# Designing a minibinder against SecB

The target is the preprotein translocase subunit SecB from Rheinheimera.

Target sequence: MKVGGEAMNLLLQEAIDNLSINDVYLTHVQSSIAADSPAKYENFEQFLTQTRSALPVVSEIELQNGEHLVRVECGYGFRWVEEAEGQEPVQKACIEATFAAEYSMKKLISNEAIAEFAKKNVHHHVWPFWREFLMSQTERMRLPRVTVHMWQFGFENLEKKAEPT

Starting binder sequence: MTTYDIDLPPPDSPDRREVGRLHLFLERDDDGEVVEVPVPVPPDAVRVRVSVPDDFPGRPVRKELRR

The predicted pose of the binder on its target:
Amino acid sequence: MKVGGEAMNLLLQEAIDNLSINDVYLTHVQSSIAADSPAKYENFEQFLTQTRSALPVVSEIELQNGEHLVRVECGYGFRWVEEAEGQEPVQKACIEATFAAEYSMKKLISNEAIAEFAKKNVHHHVWPFWREFLMSQTERMRLPRVTVHMWQFGFENLEKKAEPT
Amino acid sequence: MTTYDIDLPPPDSPDRREVGRLHLFLERDDDGEVVEVPVPVPPDAVRVRVSVPDDFPGRPVRKELRR
């Protein structure tokens, strides 16, 4: 019997073999910028930038015809924050989106296999959509261009300090 | 992950009046606040298993189907 990482790899592979992506779409969008600090007139490159991704919410859906779908909601965020020593950080701008990825299930697989797939693989399918959304939203808001790296396992709730300019 | 299994009324049932989302209402363990988790479902869904991260709140206290 395999324990730990090897058992999880087999579960992940089972899900990879049996889940086929059908769609990726937005389910929630939130964008804001501080009204007294529009990026058109303020140097947003001075602010700290932070990224966020939430662990997914997973729905396995049985249809009346006996087919099963898997729907995974992935939340992502990016924000600019002004920090001062001894003060609470002030959010200057925020872009957040939740995407749903929907899959058909070729054969029934365990809940554990679905969970491992949602944790490790779904982000690869959704990340390009988030990257495009973030780039287009920053342009609409006249925020600085953000370079978003390819998704890597374990790339969750990361914070990055803005580089000095 | 914490998992909730929900049976839905059949699509042609009077109890399935509107195609919409399942709403789970979870009571958070740390402060008792009730958090609404909307779960959109297809109109022909008959069963849903919802899994949420373990650091997400609570236990279910109510579920609803609505638009």

Every structure and every shift in binding described here is computed, and none has been measured.

## The binder's third and fourth strands and the loop between them

Does leucine in place of the binder's Pro42 improve binding? Prediction: No, it is neither better nor worse. This loop proline lies against the target's Ile61 and Leu63. Leucine keeps only Ile61, and the binder's Asp44 also lets go of Leu63, so the site seems to tolerate another nonpolar side chain without gaining from it. The starting design remains the template, the best design so far, on which each step builds.

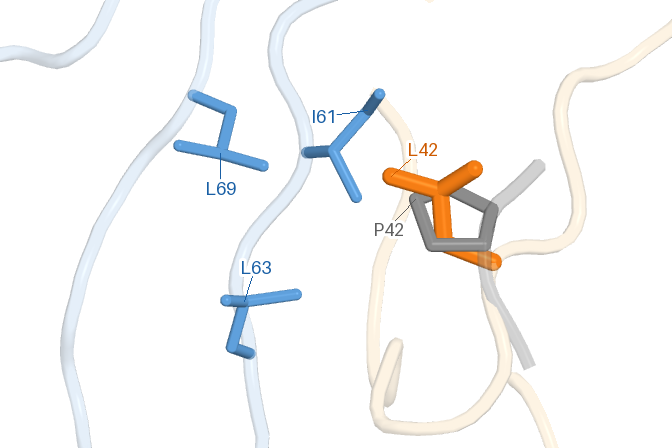
Leucine replaces Pro42 near the target's Ile61, Leu63 and Leu69, with the old side chain gray, the new one orange and target residues blue. The close-ups each come from a single predicted structure, whose polar contacts are dashed; a bond that most other predictions lack is treated as absent in the text.

Are glutamates in place of both Pro40 and Val46 likely to strengthen binding? Prediction: No, they probably weaken it. In the binder's third strand, Glu40 rests against the target's Arg71, as proline does. In the fourth, Glu46 keeps valine's backbone hydrogen bond to the target's Glu62 but brings a negative charge close to that acid. Repulsion is a plausible cause, though the two changes are not tested apart.

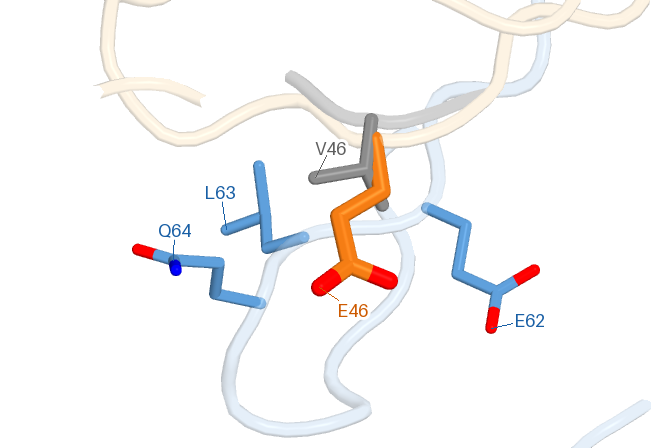
Glutamate replaces Val46 beside the target's Glu62, Leu63 and Gln64.

With lysine in place of Arg47, does the binder hold the target more or less avidly? Prediction: Apparently neither. Both residues form a backbone hydrogen bond with the target's Glu62, and both are positively charged, so the exchange disturbs little. The template keeps arginine.

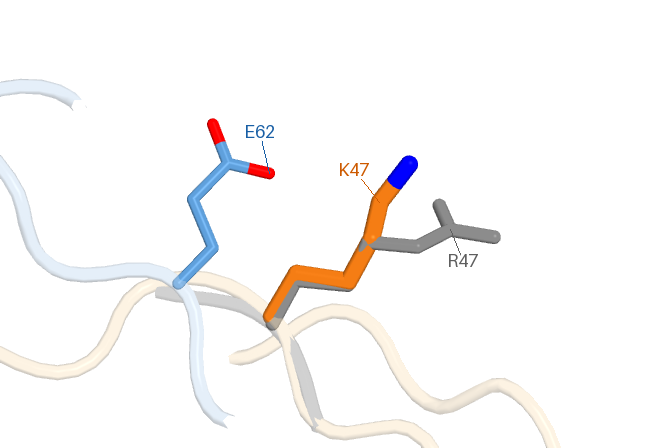
Lysine replaces Arg47 next to the target's Glu62.

Consider leucine in place of Ala45. Does it raise, lower or preserve binding? Prediction: It lowers it. This loop alanine only grazes the target's Ile61, Glu62 and Leu63. Leucine presses against Ile61, and the binder's Val46 and Val48 add contacts, but its Thr3 loses a hydrogen bond to the target's Asn111. The larger side chain may be nudging the binder out of position.

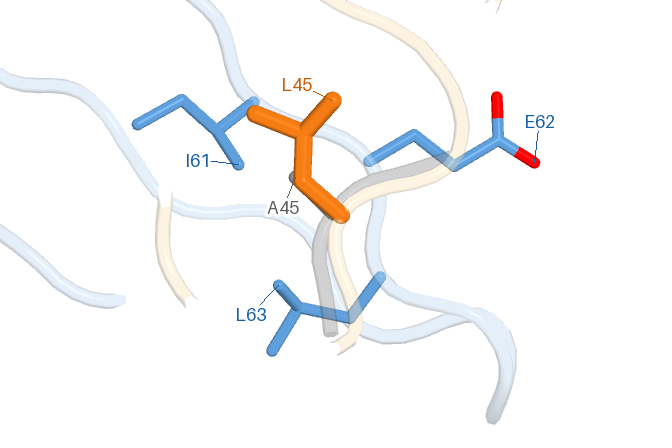
Leucine replaces Ala45 by the target's Ile61, Glu62 and Leu63.

Is aspartate in place of Val50 an improvement? Prediction: No, a large regression. Valine, in the fourth strand, makes only glancing contact with the target's Val57, Val58 and Ser59, yet the variant cannot be placed on the target with any confidence. Aspartate is charged and poorly suited to strands, so it may upset the binder's fold or its pairing with the target.

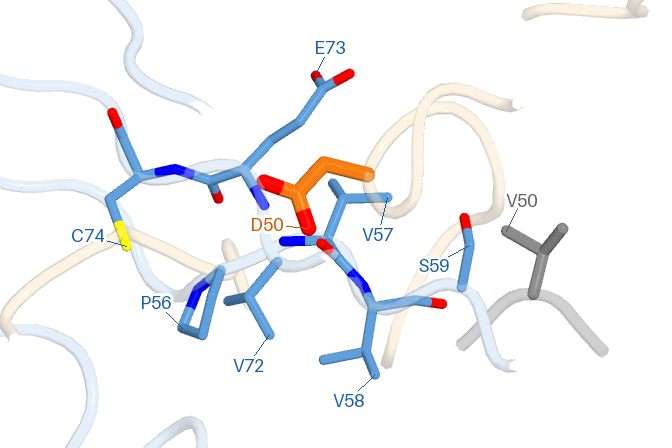
Aspartate replaces Val50, with the variant laid onto the earlier design's pose near the target's Val57, Val58 and Ser59.

Would aspartate in place of Pro40, with glycine in place of Asp44, strengthen binding? Prediction: No, the pair is probably neutral. Asp40 stays against the target's Arg71 and adds a hydrogen bond involving the backbone. Gly44 keeps the backbone bond to the target's Gln64 but gives up Leu63, as does the binder's Pro42. The hydrogen bond to the target's Asn111 passes from Thr3 to Arg49. Gains and losses may cancel, and the template stands.

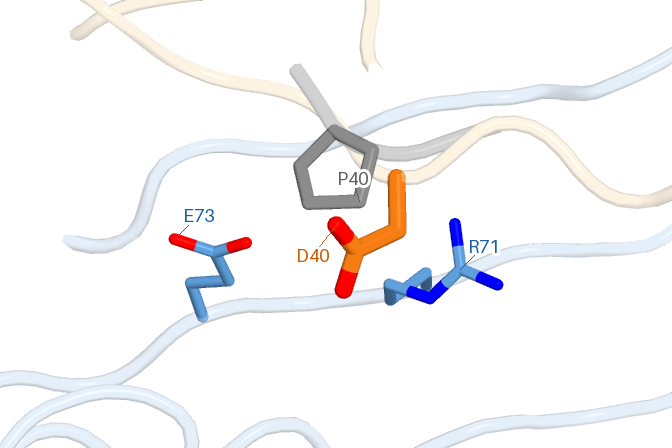
Aspartate replaces Pro40 near the target's Arg71 and Glu73.

## The fifth strand and the edges of the contact surface

Given phenylalanine in place of the binder's Lys63, does it bind more or less avidly? Prediction: More avidly, it seems. Neither side chain at this fifth-strand position is in lasting contact with the target, although the binder's Asp55 now meets the target's Leu55. Phenylalanine favors strands and might steady the fold, but the contacts offer no direct explanation. This variant becomes the template.

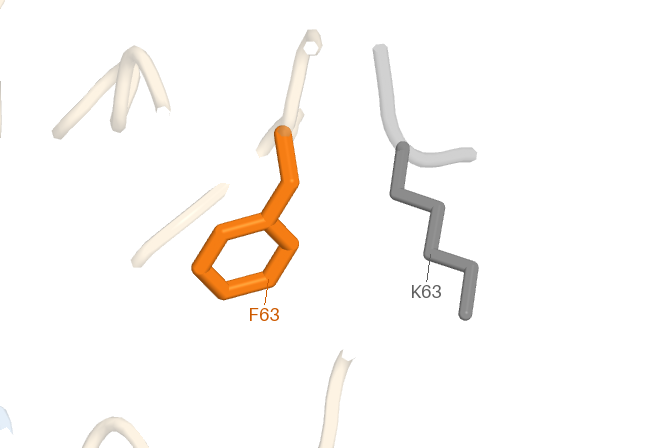
Phenylalanine replaces the binder's Lys63, with no target residue close enough to be drawn.

Take aspartate in place of Ser51. Does binding rise, fall or hold? Prediction: It falls. The fourth strand's backbone bond to the target's Val58 survives, and the binder's Arg49 even gains a salt bridge with the target's Glu60. The contacts therefore do not account for the loss. As at position 50, aspartate may be a poor fit for this strand.

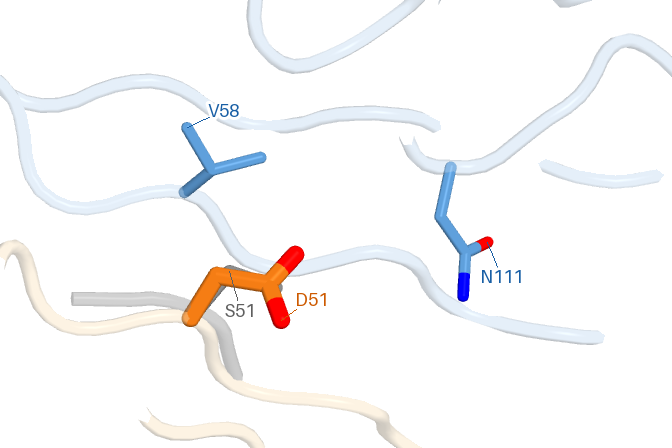
Aspartate replaces Ser51 near the target's Val58 and Asn111.

Does tyrosine in place of Pro40 make a better binder? Prediction: No, a worse one. Tyrosine forms a hydrogen bond with the target's Arg71 involving the backbone, but loses proline's snug fit against that residue. The binder's Asp55 also parts from the target's Leu55. Aspartate made a similar bond while keeping the fit and was tolerated in its pair, which suggests that the fit matters.

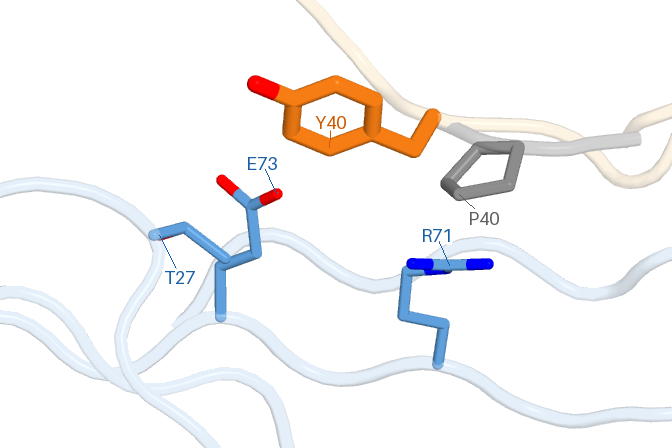
Tyrosine replaces Pro40 among the target's Thr27, Arg71 and Glu73.

Are methionine in place of Pro38 and tyrosine in place of Ala45 likely to tighten binding? Prediction: No, they probably weaken it greatly. In the third strand, Met38 brushes the target's Arg71, as proline does, and also Glu73. Tyr45 reaches the target's Ile61 and Leu63, while the binder's Pro42 and Asp44 both lose Leu63. Crowding by the ring would echo the result with Leu45, though methionine may share the blame.

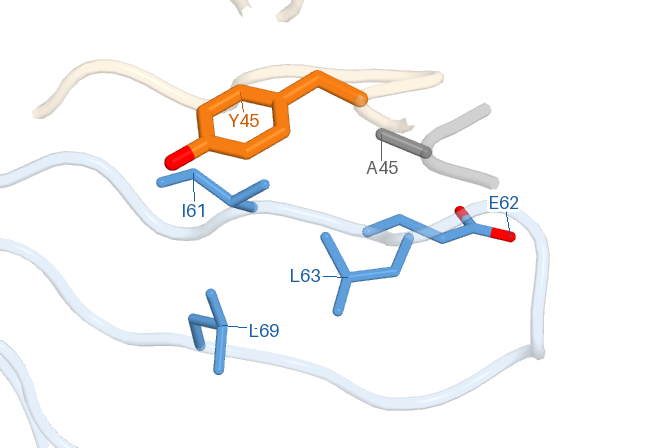
Tyrosine replaces Ala45 near the target's Ile61, Glu62, Leu63 and Leu69.

With alanine in place of Val46, is the target held more or less avidly? Prediction: Less avidly, it seems. Alanine retains the backbone bond to the target's Glu62 and the contact with Gln64, but no longer lies against Glu62, and the binder's Asp44 loses the target's Leu63. New salt bridges from Arg47 and Arg49 to the target's Glu62 and Glu60 do not compensate. Valine's branched, strand-favoring side chain appears to be useful here.

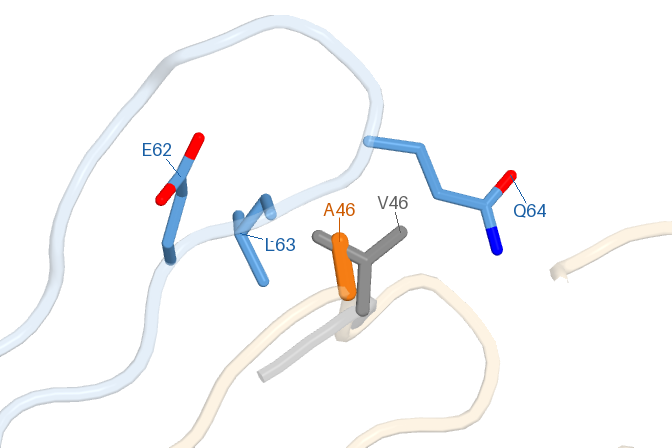
Alanine replaces Val46 beside the target's Glu62, Leu63 and Gln64.

## The third strand and the loop facing the target's Leu63

Consider isoleucine in place of Val37. Does it raise, lower or preserve binding? Prediction: It raises it. Valine sits against the target's Glu73, whereas isoleucine only skims it, so the contacts leave the gain unexplained. Isoleucine keeps the branching that suits a strand and adds a little nonpolar bulk, which might help the binder's own core. Ile37 joins Phe63 in the template.

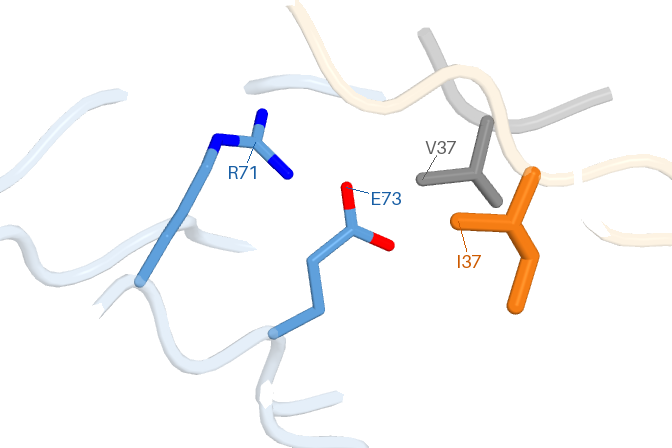
Isoleucine replaces Val37 near the target's Arg71 and Glu73.

Do valine in place of Pro38 and asparagine in place of Asp44 improve binding? Prediction: Yes, an improvement. Where proline hardly reaches the target's Arg71, Val38 makes a hydrogen bond with it involving the backbone. Asn44 keeps aspartate's contacts with the target's Leu63 and Gln64 while shedding its charge.

The binder's Ile37 and Val52 now meet the target's Val57, and Val39 meets Ile61, while Pro42 loses Ile61 and Leu63 and Val46 loses Leu63. Replacing a rigid proline may let the third strand settle closer, but neither change can be credited alone. Both enter the template.

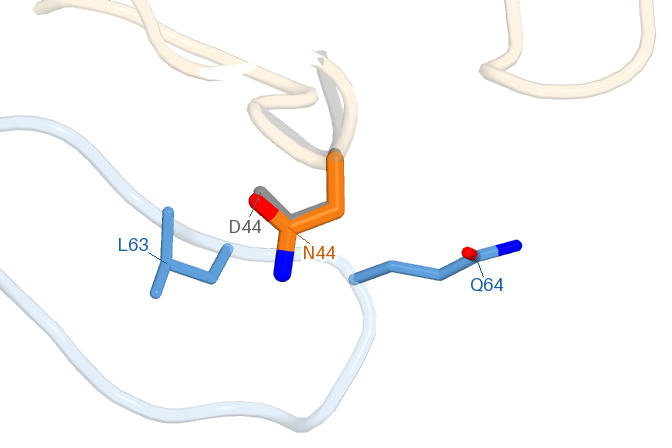
Asparagine replaces Asp44 beside the target's Leu63 and Gln64.

Is asparagine in place of Ala45 likely to strengthen binding? Prediction: No, it probably weakens it sharply. Unlike alanine, asparagine bears directly on the target's Ile61, putting a polar amide against a hydrocarbon side chain. The binder's Val52 loses the target's Val57, although Pro42 and Asp55 regain contacts. Since leucine, tyrosine and asparagine all appear in poorer variants, limited room seems the common problem.

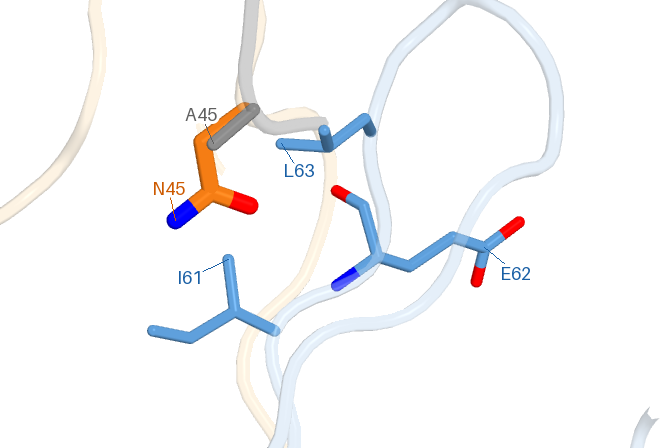
Asparagine replaces Ala45 by the target's Ile61, Glu62 and Leu63.

## Around the target's Glu62, and away from the interface

With glutamate in place of Arg47, does the binder attach more or less avidly? Prediction: Less avidly, it seems. The backbone bond to the target's Glu62 remains, but a negative side chain now sits close to that acid where a positive one stood. Repulsion probably outweighs the contacts that the binder's Pro42 and Val46 recover with the target's Ile61 and Leu63.

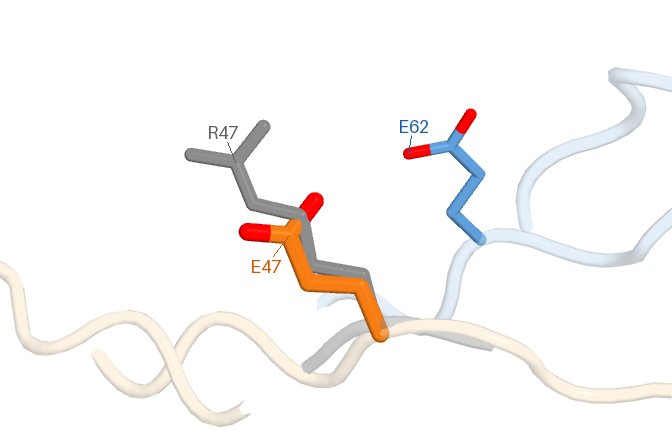
Glutamate replaces Arg47 next to the target's Glu62.

Take leucine in place of Val38 together with arginine in place of Val46. Does binding rise, fall or hold? Prediction: It falls steeply. Arg46 keeps valine's contacts, reaches the target's Leu63 and forms a salt bridge with Glu62. Leu38, however, loses the hydrogen bond to the target's Arg71, and the binder's Val39 and Asn44 come away from Ile61 and Leu63 respectively. Both changes remove a strand-favoring valine, and either could be responsible.

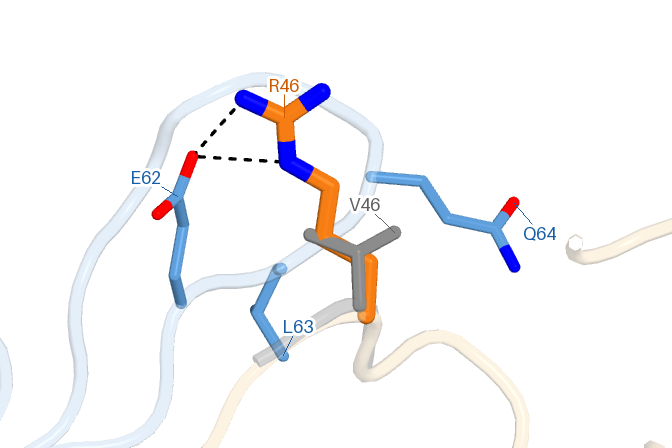
Arginine replaces Val46 beside the target's Glu62, Leu63 and Gln64.

Do alanine in place of Arg17 and leucine in place of the binder's Val61 represent an improvement? Prediction: No, binding is about the same. These positions, in the binder's helix and fifth strand, have no persistent contact with the target before or after. The binder's Val46 picks up the target's Leu63, to no evident benefit, and neither change is kept.

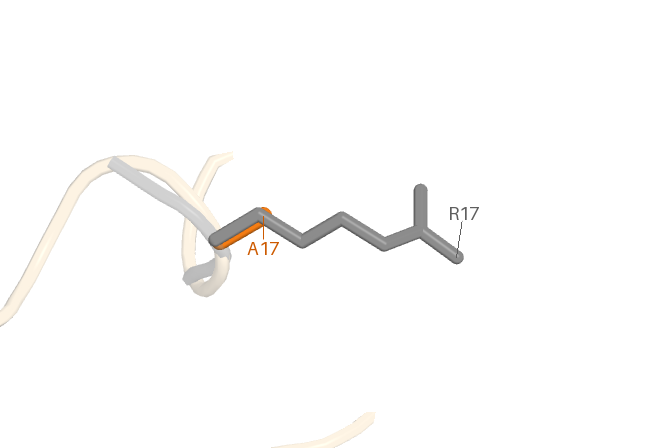
Alanine replaces Arg17, with no target residue close enough to be drawn.

Would tyrosine in place of Arg47 strengthen binding? Prediction: No, it probably weakens it. Tyrosine preserves the backbone bond and adds close contact with the target's Glu62, while the binder's Pro42 returns to the target's Ile61 and Leu63. What disappears is the positive charge. With lysine tolerated and glutamate unfavorable, charge looks more valuable here than extra surface.

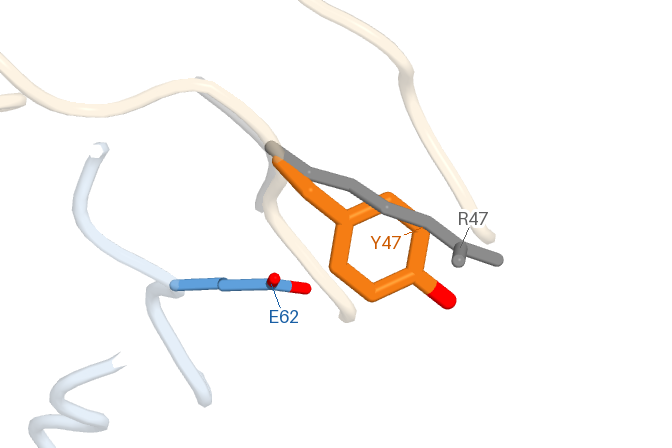
Tyrosine replaces Arg47 next to the target's Glu62.

Given alanine in place of Pro42 and lysine in place of Arg47, is binding more or less avid? Prediction: Less avid, it seems. In this template, proline lightly contacts the target's Ile61, Leu63 and Leu69, and alanine retains only a trace of Leu63. Lys47 keeps the backbone bond to the target's Glu62, while the binder's Val52 loses the target's Val57. Lysine alone was neutral on an earlier template, so suspicion falls on alanine, which may be too small.

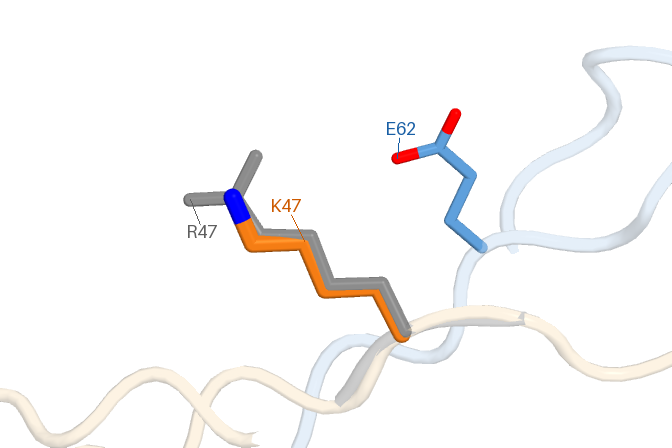
Lysine replaces Arg47 by the target's Glu62.

## What SecB wants from a binder

The best design carries Ile37, Val38, Asn44 and Phe63. It is predicted to bind far better than the starting design, with a confidently modelled interface.

Final binder sequence: MTTYDIDLPPPDSPDRREVGRLHLFLERDDDGEVVEIVVPVPPNAVRVRVSVPDDFPGRPVRFELRR

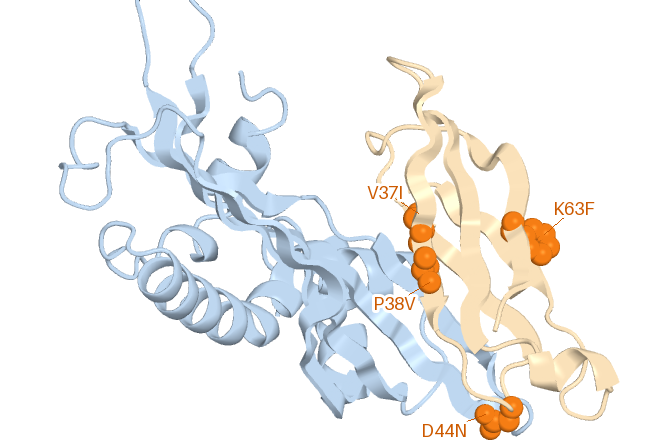
The whole final complex shows the target in pale blue and the binder in pale orange, with side chains that differ from the start as orange spheres.

The predictions favor a binder that pairs backbone to backbone with the target's strand. The binder's Asn44 bonds to the target's Gln64, Val46 and Arg47 to Glu62, Arg49 to Glu60, and Ser51 to Val58. Nonpolar side chains flank this seam: the binder's Ile37, Val52 and Phe56 cover the target's Val57, while Val39 and Val48 cover Ile61. The binder's Val38 and Pro40 engage the target's Arg71.

Along the binder, the predictions favor branched nonpolar residues at 37, 46 and 50, little alanine at 45 and a positive charge at 47. They also favor Val38 and Asn44 as a pair, and phenylalanine at 63, apparently for indirect reasons. They argue against acids near the target's Glu62, aspartate at the binder's 50 or 51, tyrosine at 40 or 47, and larger side chains at 45. Added contacts and salt bridges often accompany weaker predicted binding here, so neither is reason enough to keep a change.